Designing a minibinder against an actinomycete cupin protein

The target is a cupin domain-containing protein from Actinomycetes: MSDELGVEETTSGKDLSLGPAGVMTHLPDLASMVSVQEDATVSRTVLKADGARVVLFAFDAGQVLTEHTAAMPVLLVALDGRFTINGGGTSVELIPGGLIHFDTRLPHTVVAEEPSRLALIMLDNRAKPLHDAAGIRD

The starting design is a 63-residue minibinder: MSPEEMIERIRRLWKRYKQTGDESLLDRIVAIMEEMRRRGYEDLFPEYPFAFQAESEYRRRNQ

A model of the two together, with the target as the first chain:
Amino acid sequence: MSDELGVEETTSGKDLSLGPAGVMTHLPDLASMVSVQEDATVSRTVLKADGARVVLFAFDAGQVLTEHTAAMPVLLVALDGRFTINGGGTSVELIPGGLIHFDTRLPHTVVAEEPSRLALIMLDNRAKPLHDAAGIRD
Amino acid sequence: MSPEEMIERIRRLWKRYKQTGDESLLDRIVAIMEEMRRRGYEDLFPEYPFAFQAESEYRRRNQ
Repeated sequence: MSDELGVEETTSGKDLSLGPAGVMTHLPDLASMVSVQEDATVSRTVLKADGARVVLFAFDAGQVLTEHTAAMPVLLVALDGRFTINGGGTSVELIPGGLIHFDTRLPHTVVAEEPSRLALIMLDNRAKPLHDAAGIRD
Repeated sequence: MSPEEMIERIRRLWKRYKQTGDESLLDRIVAIMEEMRRRGYEDLFPEYPFAFQAESEYRRRNQ
């Protein structure tokens, strides 16, 4: 559980033998957690929780996430700036206040029209990451 | 090769491409990315945006 870094501070001294109570994770300002870099796209994973993973991106103007898919449904939320998003034969503008959902494995692209920041929310309902699969190390 | 090792190879090749301009390094990066897609590892790409940058550069140069 790589996400035990700062958010799961309660693990230092005690388990909760009660089981499935869960935790609340609060990220009060997503946009502040990632910064635009000149001529670059950078990202930061800020949440790995049951059912959801959140990756933040910062793009300089003209940076692109080239056509790709995800193995799970995803949401895109603009934190600032302006994007052109292509997918499903449609091209739309995404700005703060808007949201885009992609079905599993729908090909899409992301183009930052100006310096911009984006939250990618992966709706992951799997119990464990696939990287545990032994086939990789054959 | 583990998906982490595949990402590290992409990272090294991208760094070298930026230093040398050798376009054949982009071909190698894209080949690794396609293998990762075939194995179902493309969910890792958002955490390693240099992969997208390399692929964007490859596509731009091969238009």

The site combines target strands carrying T41, S43, F57 and L120 with a loop running from T66 to M72. Binder helix 3 meets the loop through E42 and D43 and the strands through P46, while helix 4 lies against target residues 41–43 and 63–68. All structures and outcomes here are computed, and none has been measured. Each candidate is made from, and compared with, the current lead, initially the starting design.

The first candidate is F52N, in helix 4, where the phenylalanine rests against target L65 and H68. The modelled interface deteriorates sharply. No reliable binding pose emerges, probably because a small polar amide cannot replace the ring's nonpolar surface.

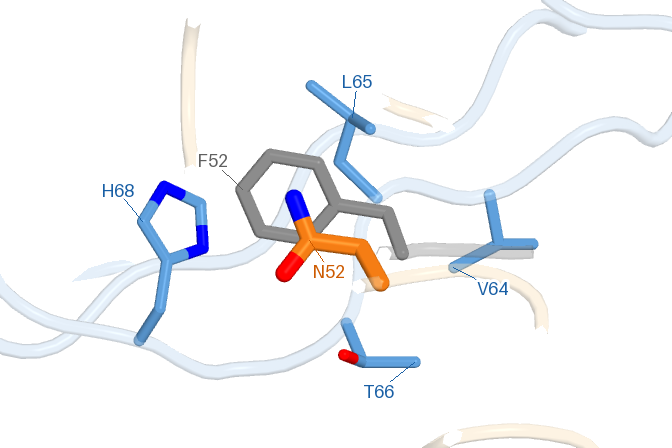
F52N beside target L65 and H68, with the old side chain gray, the new one orange and target residues blue. Each close-up shows one of several predicted models, with close polar atoms joined by dashes; the text follows the consensus of the predictions, so the two can differ.

E47Y replaces a helix 3 glutamate that forms a salt bridge with target R53. It is predicted to be severely damaging. The binder cannot be placed with confidence, which may reflect the lost charge pair or the added bulk.

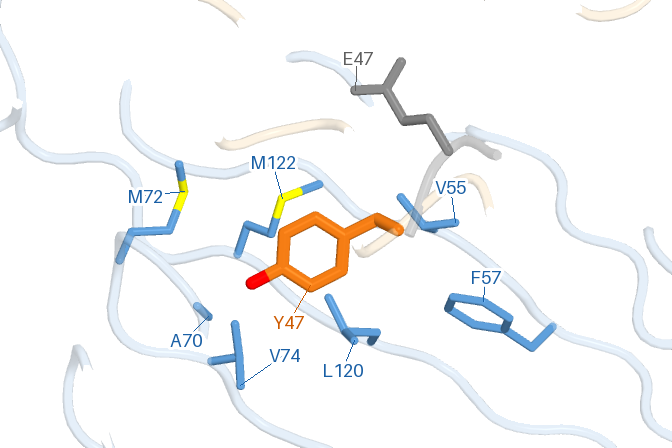
E47Y with target V55, F57, M72 and L120.

P46Y changes a proline that touches target F57 and L120 and hydrogen-bonds through its backbone to S43. The modelled interface improves greatly, and this becomes the current lead. Tyrosine keeps those contacts, extends to target H68, A70 and M122, and hydrogen-bonds to H68 and H108. It appears to suit a hydrophobic pocket edged with histidines, offering both a ring for packing and a polar tip.

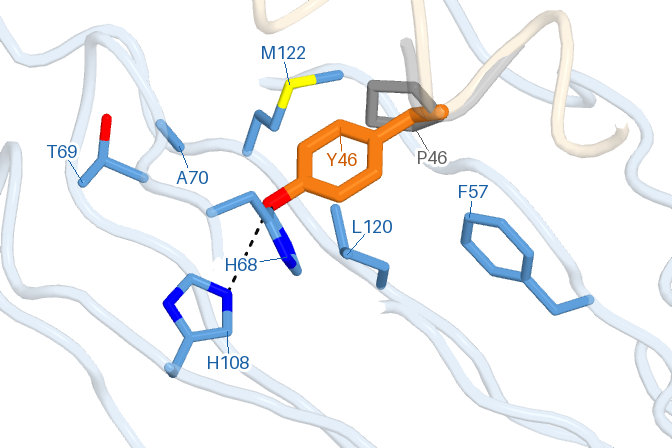
P46Y among target F57, H68, H108, L120 and M122.

F52N is now made in the Y46 background, where F52 contacts target L65, T66 and H68. The substitution is predicted to be very damaging. Again there is no dependable pose, so Y46 apparently cannot compensate for losing this ring.

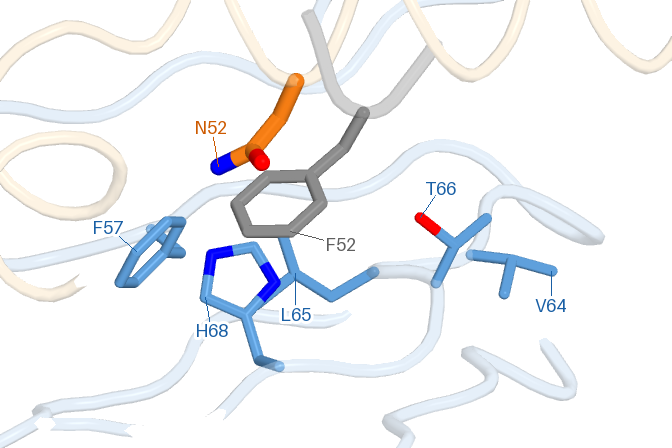
F52N near target L65, T66 and H68.

Y46D puts a short acid in place of the tyrosine that spans the pocket from target F57 to H108. The modelled interface deteriorates badly. The pose shifts, with aspartate touching target A70 and M122 and bonding to the A71 backbone. Binder D43 gains a salt bridge to target R53, but binder E42 loses its hydrogen bonds to T69. A charged group is probably ill suited to so nonpolar a pocket.

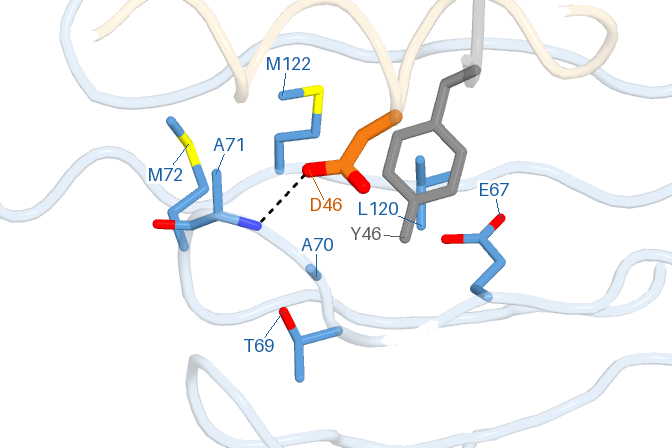
Y46D with target A70, A71 and M122.

D43F replaces the binder aspartate that hydrogen-bonds to the backbone of target A71. The prediction is one of severe damage, with no trustworthy pose. Phenylalanine cannot accept that bond and may also crowd the loop.

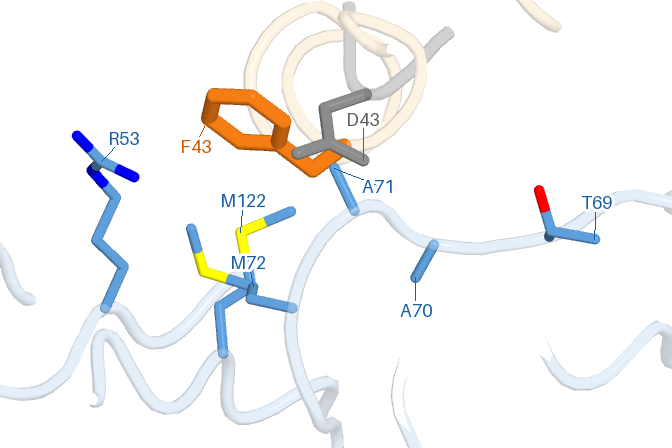
D43F beside target A70, A71 and M72.

E55T shortens a binder glutamate that lies against target T66 and hydrogen-bonds to it. Here the modelled interface deteriorates markedly. Threonine still touches T66 but makes no hydrogen bond, and binder E42 loses contacts with H68 and T69. The glutamate's reach and carboxylate seem to help seat the binder along the loop.

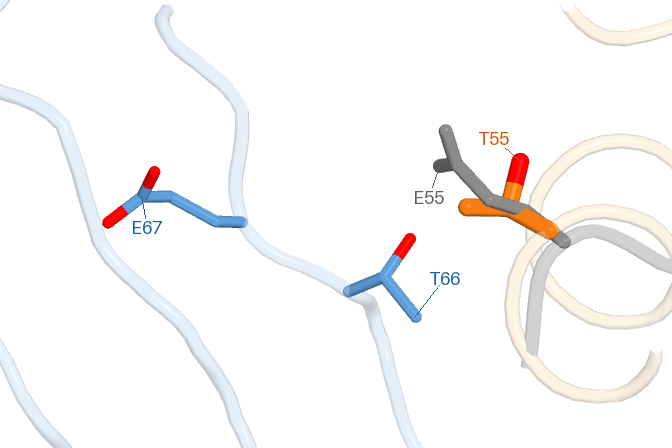
E55T with target T66 and E67.

Q19E alters a helix 1 glutamine that has no lasting contact with the target. It is predicted to be advantageous, and the current lead now carries P46Y/Q19E. The glutamate makes no lasting contact either, so the interface does not explain the gain.

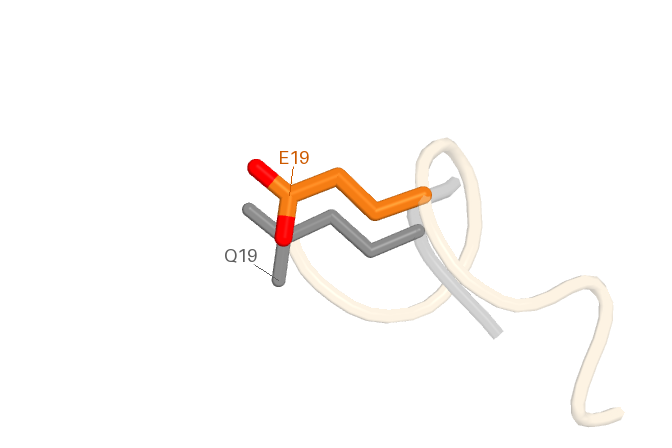
Q19E, with no target residue close enough to be drawn.

Y46L exchanges the pocket tyrosine, bonded to target H68 and H108, for an aliphatic residue. The modelled interface deteriorates considerably. Leucine retains target F57, L120, M122 and the backbone bond to S43, but loses both histidines, and binder E42 gives up its bonds to T69. Hydrophobicity alone does not appear sufficient.

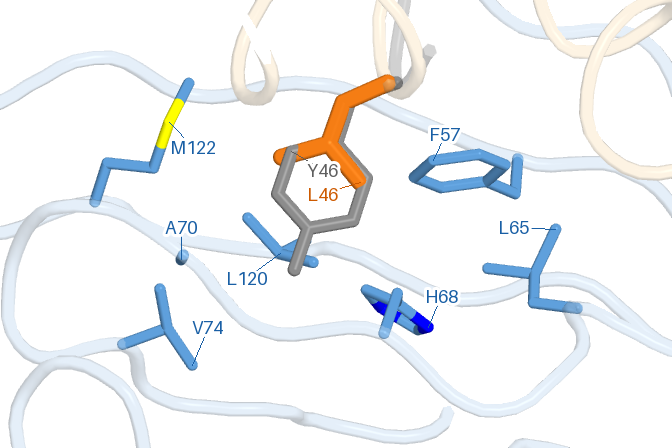
Y46L among target F57, H68, L120 and M122.

Y46M offers a longer, flexible chain in place of the same ring and its histidine bonds. This is predicted to be highly damaging. Methionine reaches target H68, A70, L120 and M122 but misses F57 and forms no hydrogen bonds, while binder Q53 loses its bond to the T41 backbone. Length probably cannot stand in for a flat ring bearing a hydroxyl.

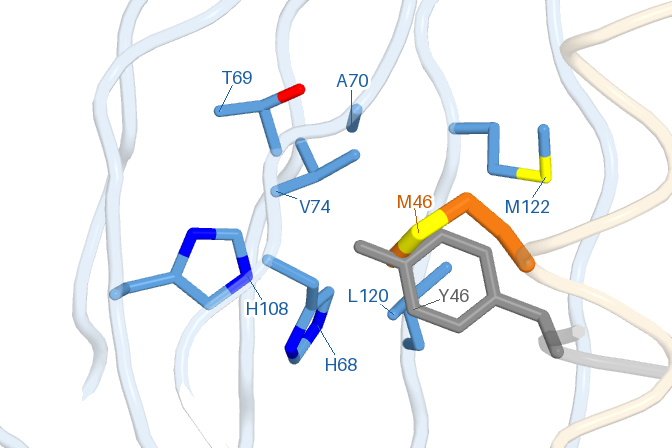
Y46M among target H68, A70, H108, L120 and M122.

R37K changes a helix 2 arginine that only grazes target E67. The modelled interface deteriorates. Lysine keeps the positive charge and the same marginal contact, leaving the cause unclear.

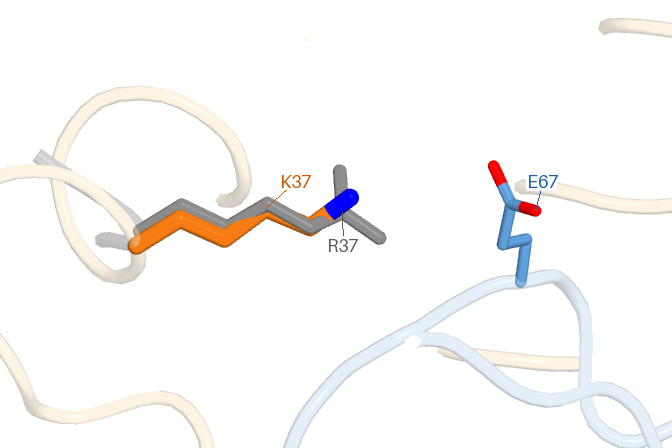
R37K near target E67.

E42G removes a binder side chain that lies against target H68 and T69 and hydrogen-bonds to both the side chain and backbone of T69. The substitution is predicted to be damaging. Glycine bonds to H68 through its backbone, and binder R37 and F45 pick up contacts with that histidine, but Y46 loses its bond to it. The rearrangement seems to make up only partly for the lost hold on T69.

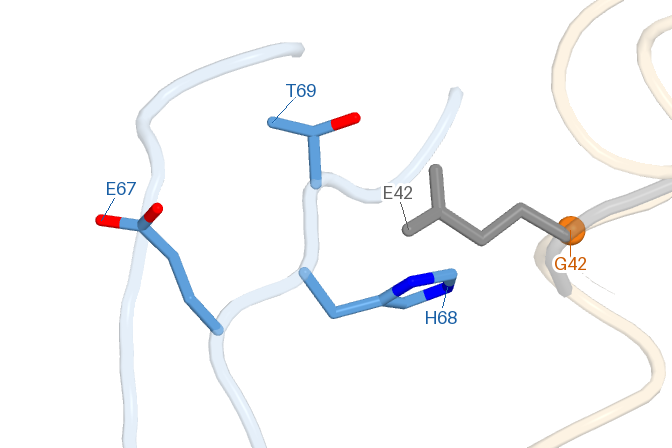
E42G beside target E67, H68 and T69.

E55Y places an aromatic ring where the binder glutamate bonds to target T66. Severe damage is predicted, and no convincing pose is found. Since threonine also fares badly, the position seems to need glutamate's particular combination of length and hydrogen bonding.

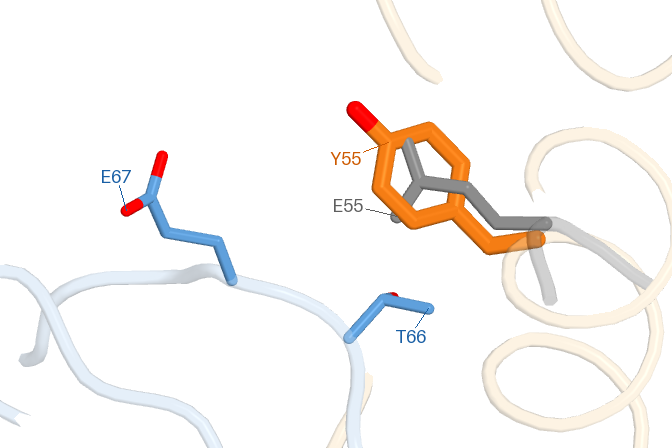
E55Y laid onto the earlier design's pose, with target T66 and E67.

P49Y enlarges a helix 4 proline that sits against target T41, V42 and S43. The modelled interface deteriorates drastically, leaving the binder without a reliable position. Unlike the pocket at position 46, this stretch of strand probably has no room for tyrosine.

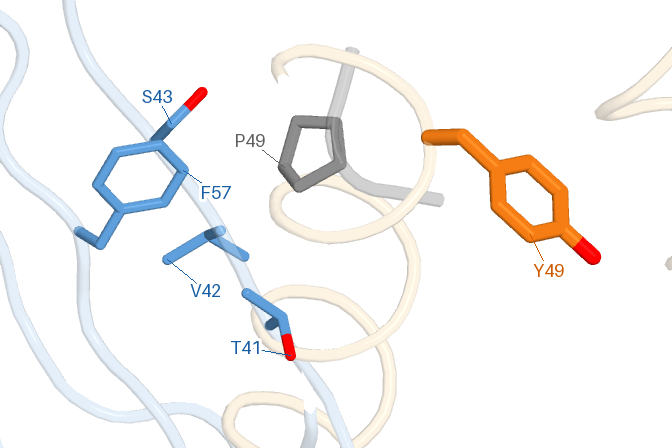
P49Y laid onto the earlier design's pose, with target T41, V42, S43 and F57.

S56H replaces a binder serine that merely brushes target V64 and T66. It is predicted to be tolerated, with essentially no change, and is not carried forward. Histidine packs against V64, but this seemingly peripheral contact adds little.

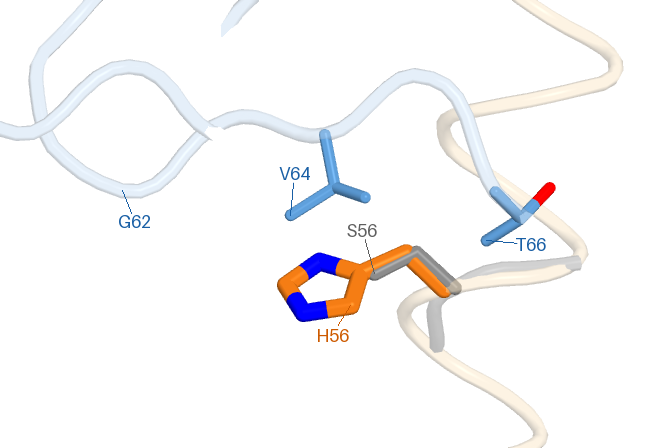
S56H near target G62, V64 and T66.

Y46P restores the original proline in place of the tyrosine bonded to target H68 and H108, while retaining E19. The modelled interface deteriorates steeply. Proline keeps the backbone bond to target S43 and touches L120 and M122, but neither histidine. Binder E47 gains links to target T45 and K48, which apparently cannot offset a poorly filled pocket.

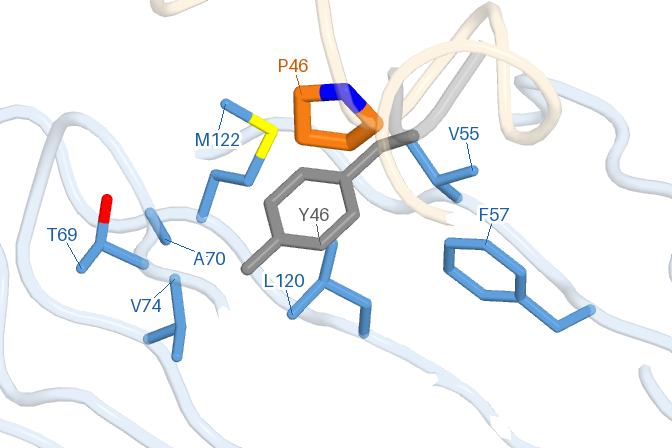
Y46P with target F57, A70, L120 and M122.

E42W introduces a bulky ring where the binder glutamate holds target H68 and T69. It is predicted to be strongly damaging. Tryptophan touches T69 without hydrogen-bonding to it, and binder Q53 loses contact with T41. As with glycine, the missing T69 bonds are a likely cause, and bulk may add to the cost.

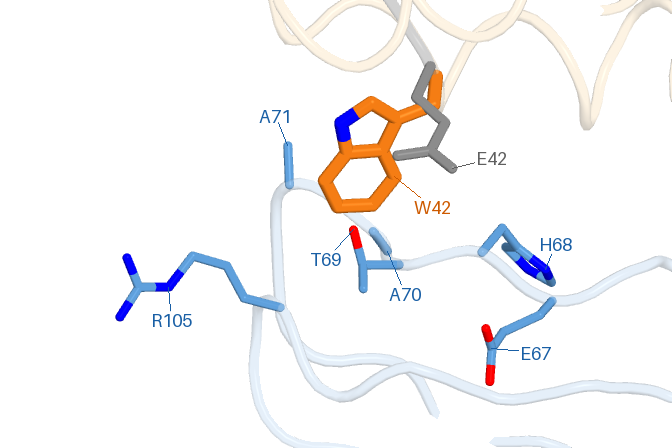
E42W beside target H68, T69 and R105.

R37Y substitutes a ring for the binder arginine that skims target E67. The modelled interface deteriorates substantially. Tyrosine makes only glancing contact with H68 and T69, while binder E42 loses contacts with both and gains a salt bridge to target R105. Position 37 may influence how its neighbours meet the loop, although that remains uncertain for lysine.

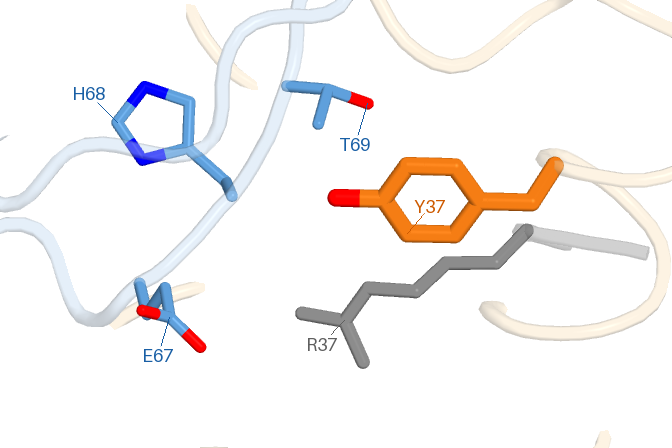
R37Y near target E67, H68 and T69.

The best design overall is P46Y/Q19E, which has a confidently modelled interface and is predicted to be far better than the start: MSPEEMIERIRRLWKRYKETGDESLLDRIVAIMEEMRRRGYEDLFYEYPFAFQAESEYRRRNQ

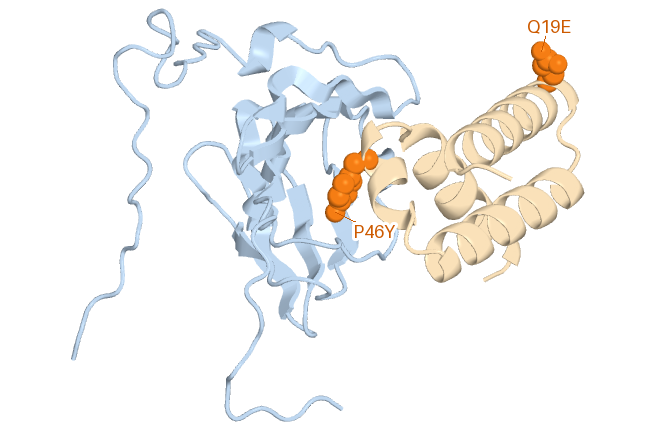
The final complex, with the target pale blue, the binder pale orange and the side chains that differ from the start as orange spheres.

The predictions favor tyrosine at binder position 46, packing against target F57, A70, L120 and M122 and hydrogen-bonding to H68 and H108. Proline, aspartate, leucine and methionine all fall well short. Beside it, they favor the aromatic F52 against target L65 and H68, and the compact P49 against target residues 41–43.

Along the target loop, the models favor acidic side chains as hydrogen-bond partners: binder E42 for T69, D43 for the A71 backbone and E55 for T66. Binder Q53 also bonds to target D39, T41 and Q63, and R59 rests on T66, though neither was varied. Glutamate at 19 and arginine at 37 are preferred for reasons the contacts leave open, and position 56 accepts serine or histidine.

The predictions argue against shortening E42 or E55, putting a small polar residue at 52, or placing large rings at 37, 42, 43, 49 or 55, as well as at 47, which was tested only in the starting design. Added aromatic bulk is favored where the target offers a pocket with polar partners to match.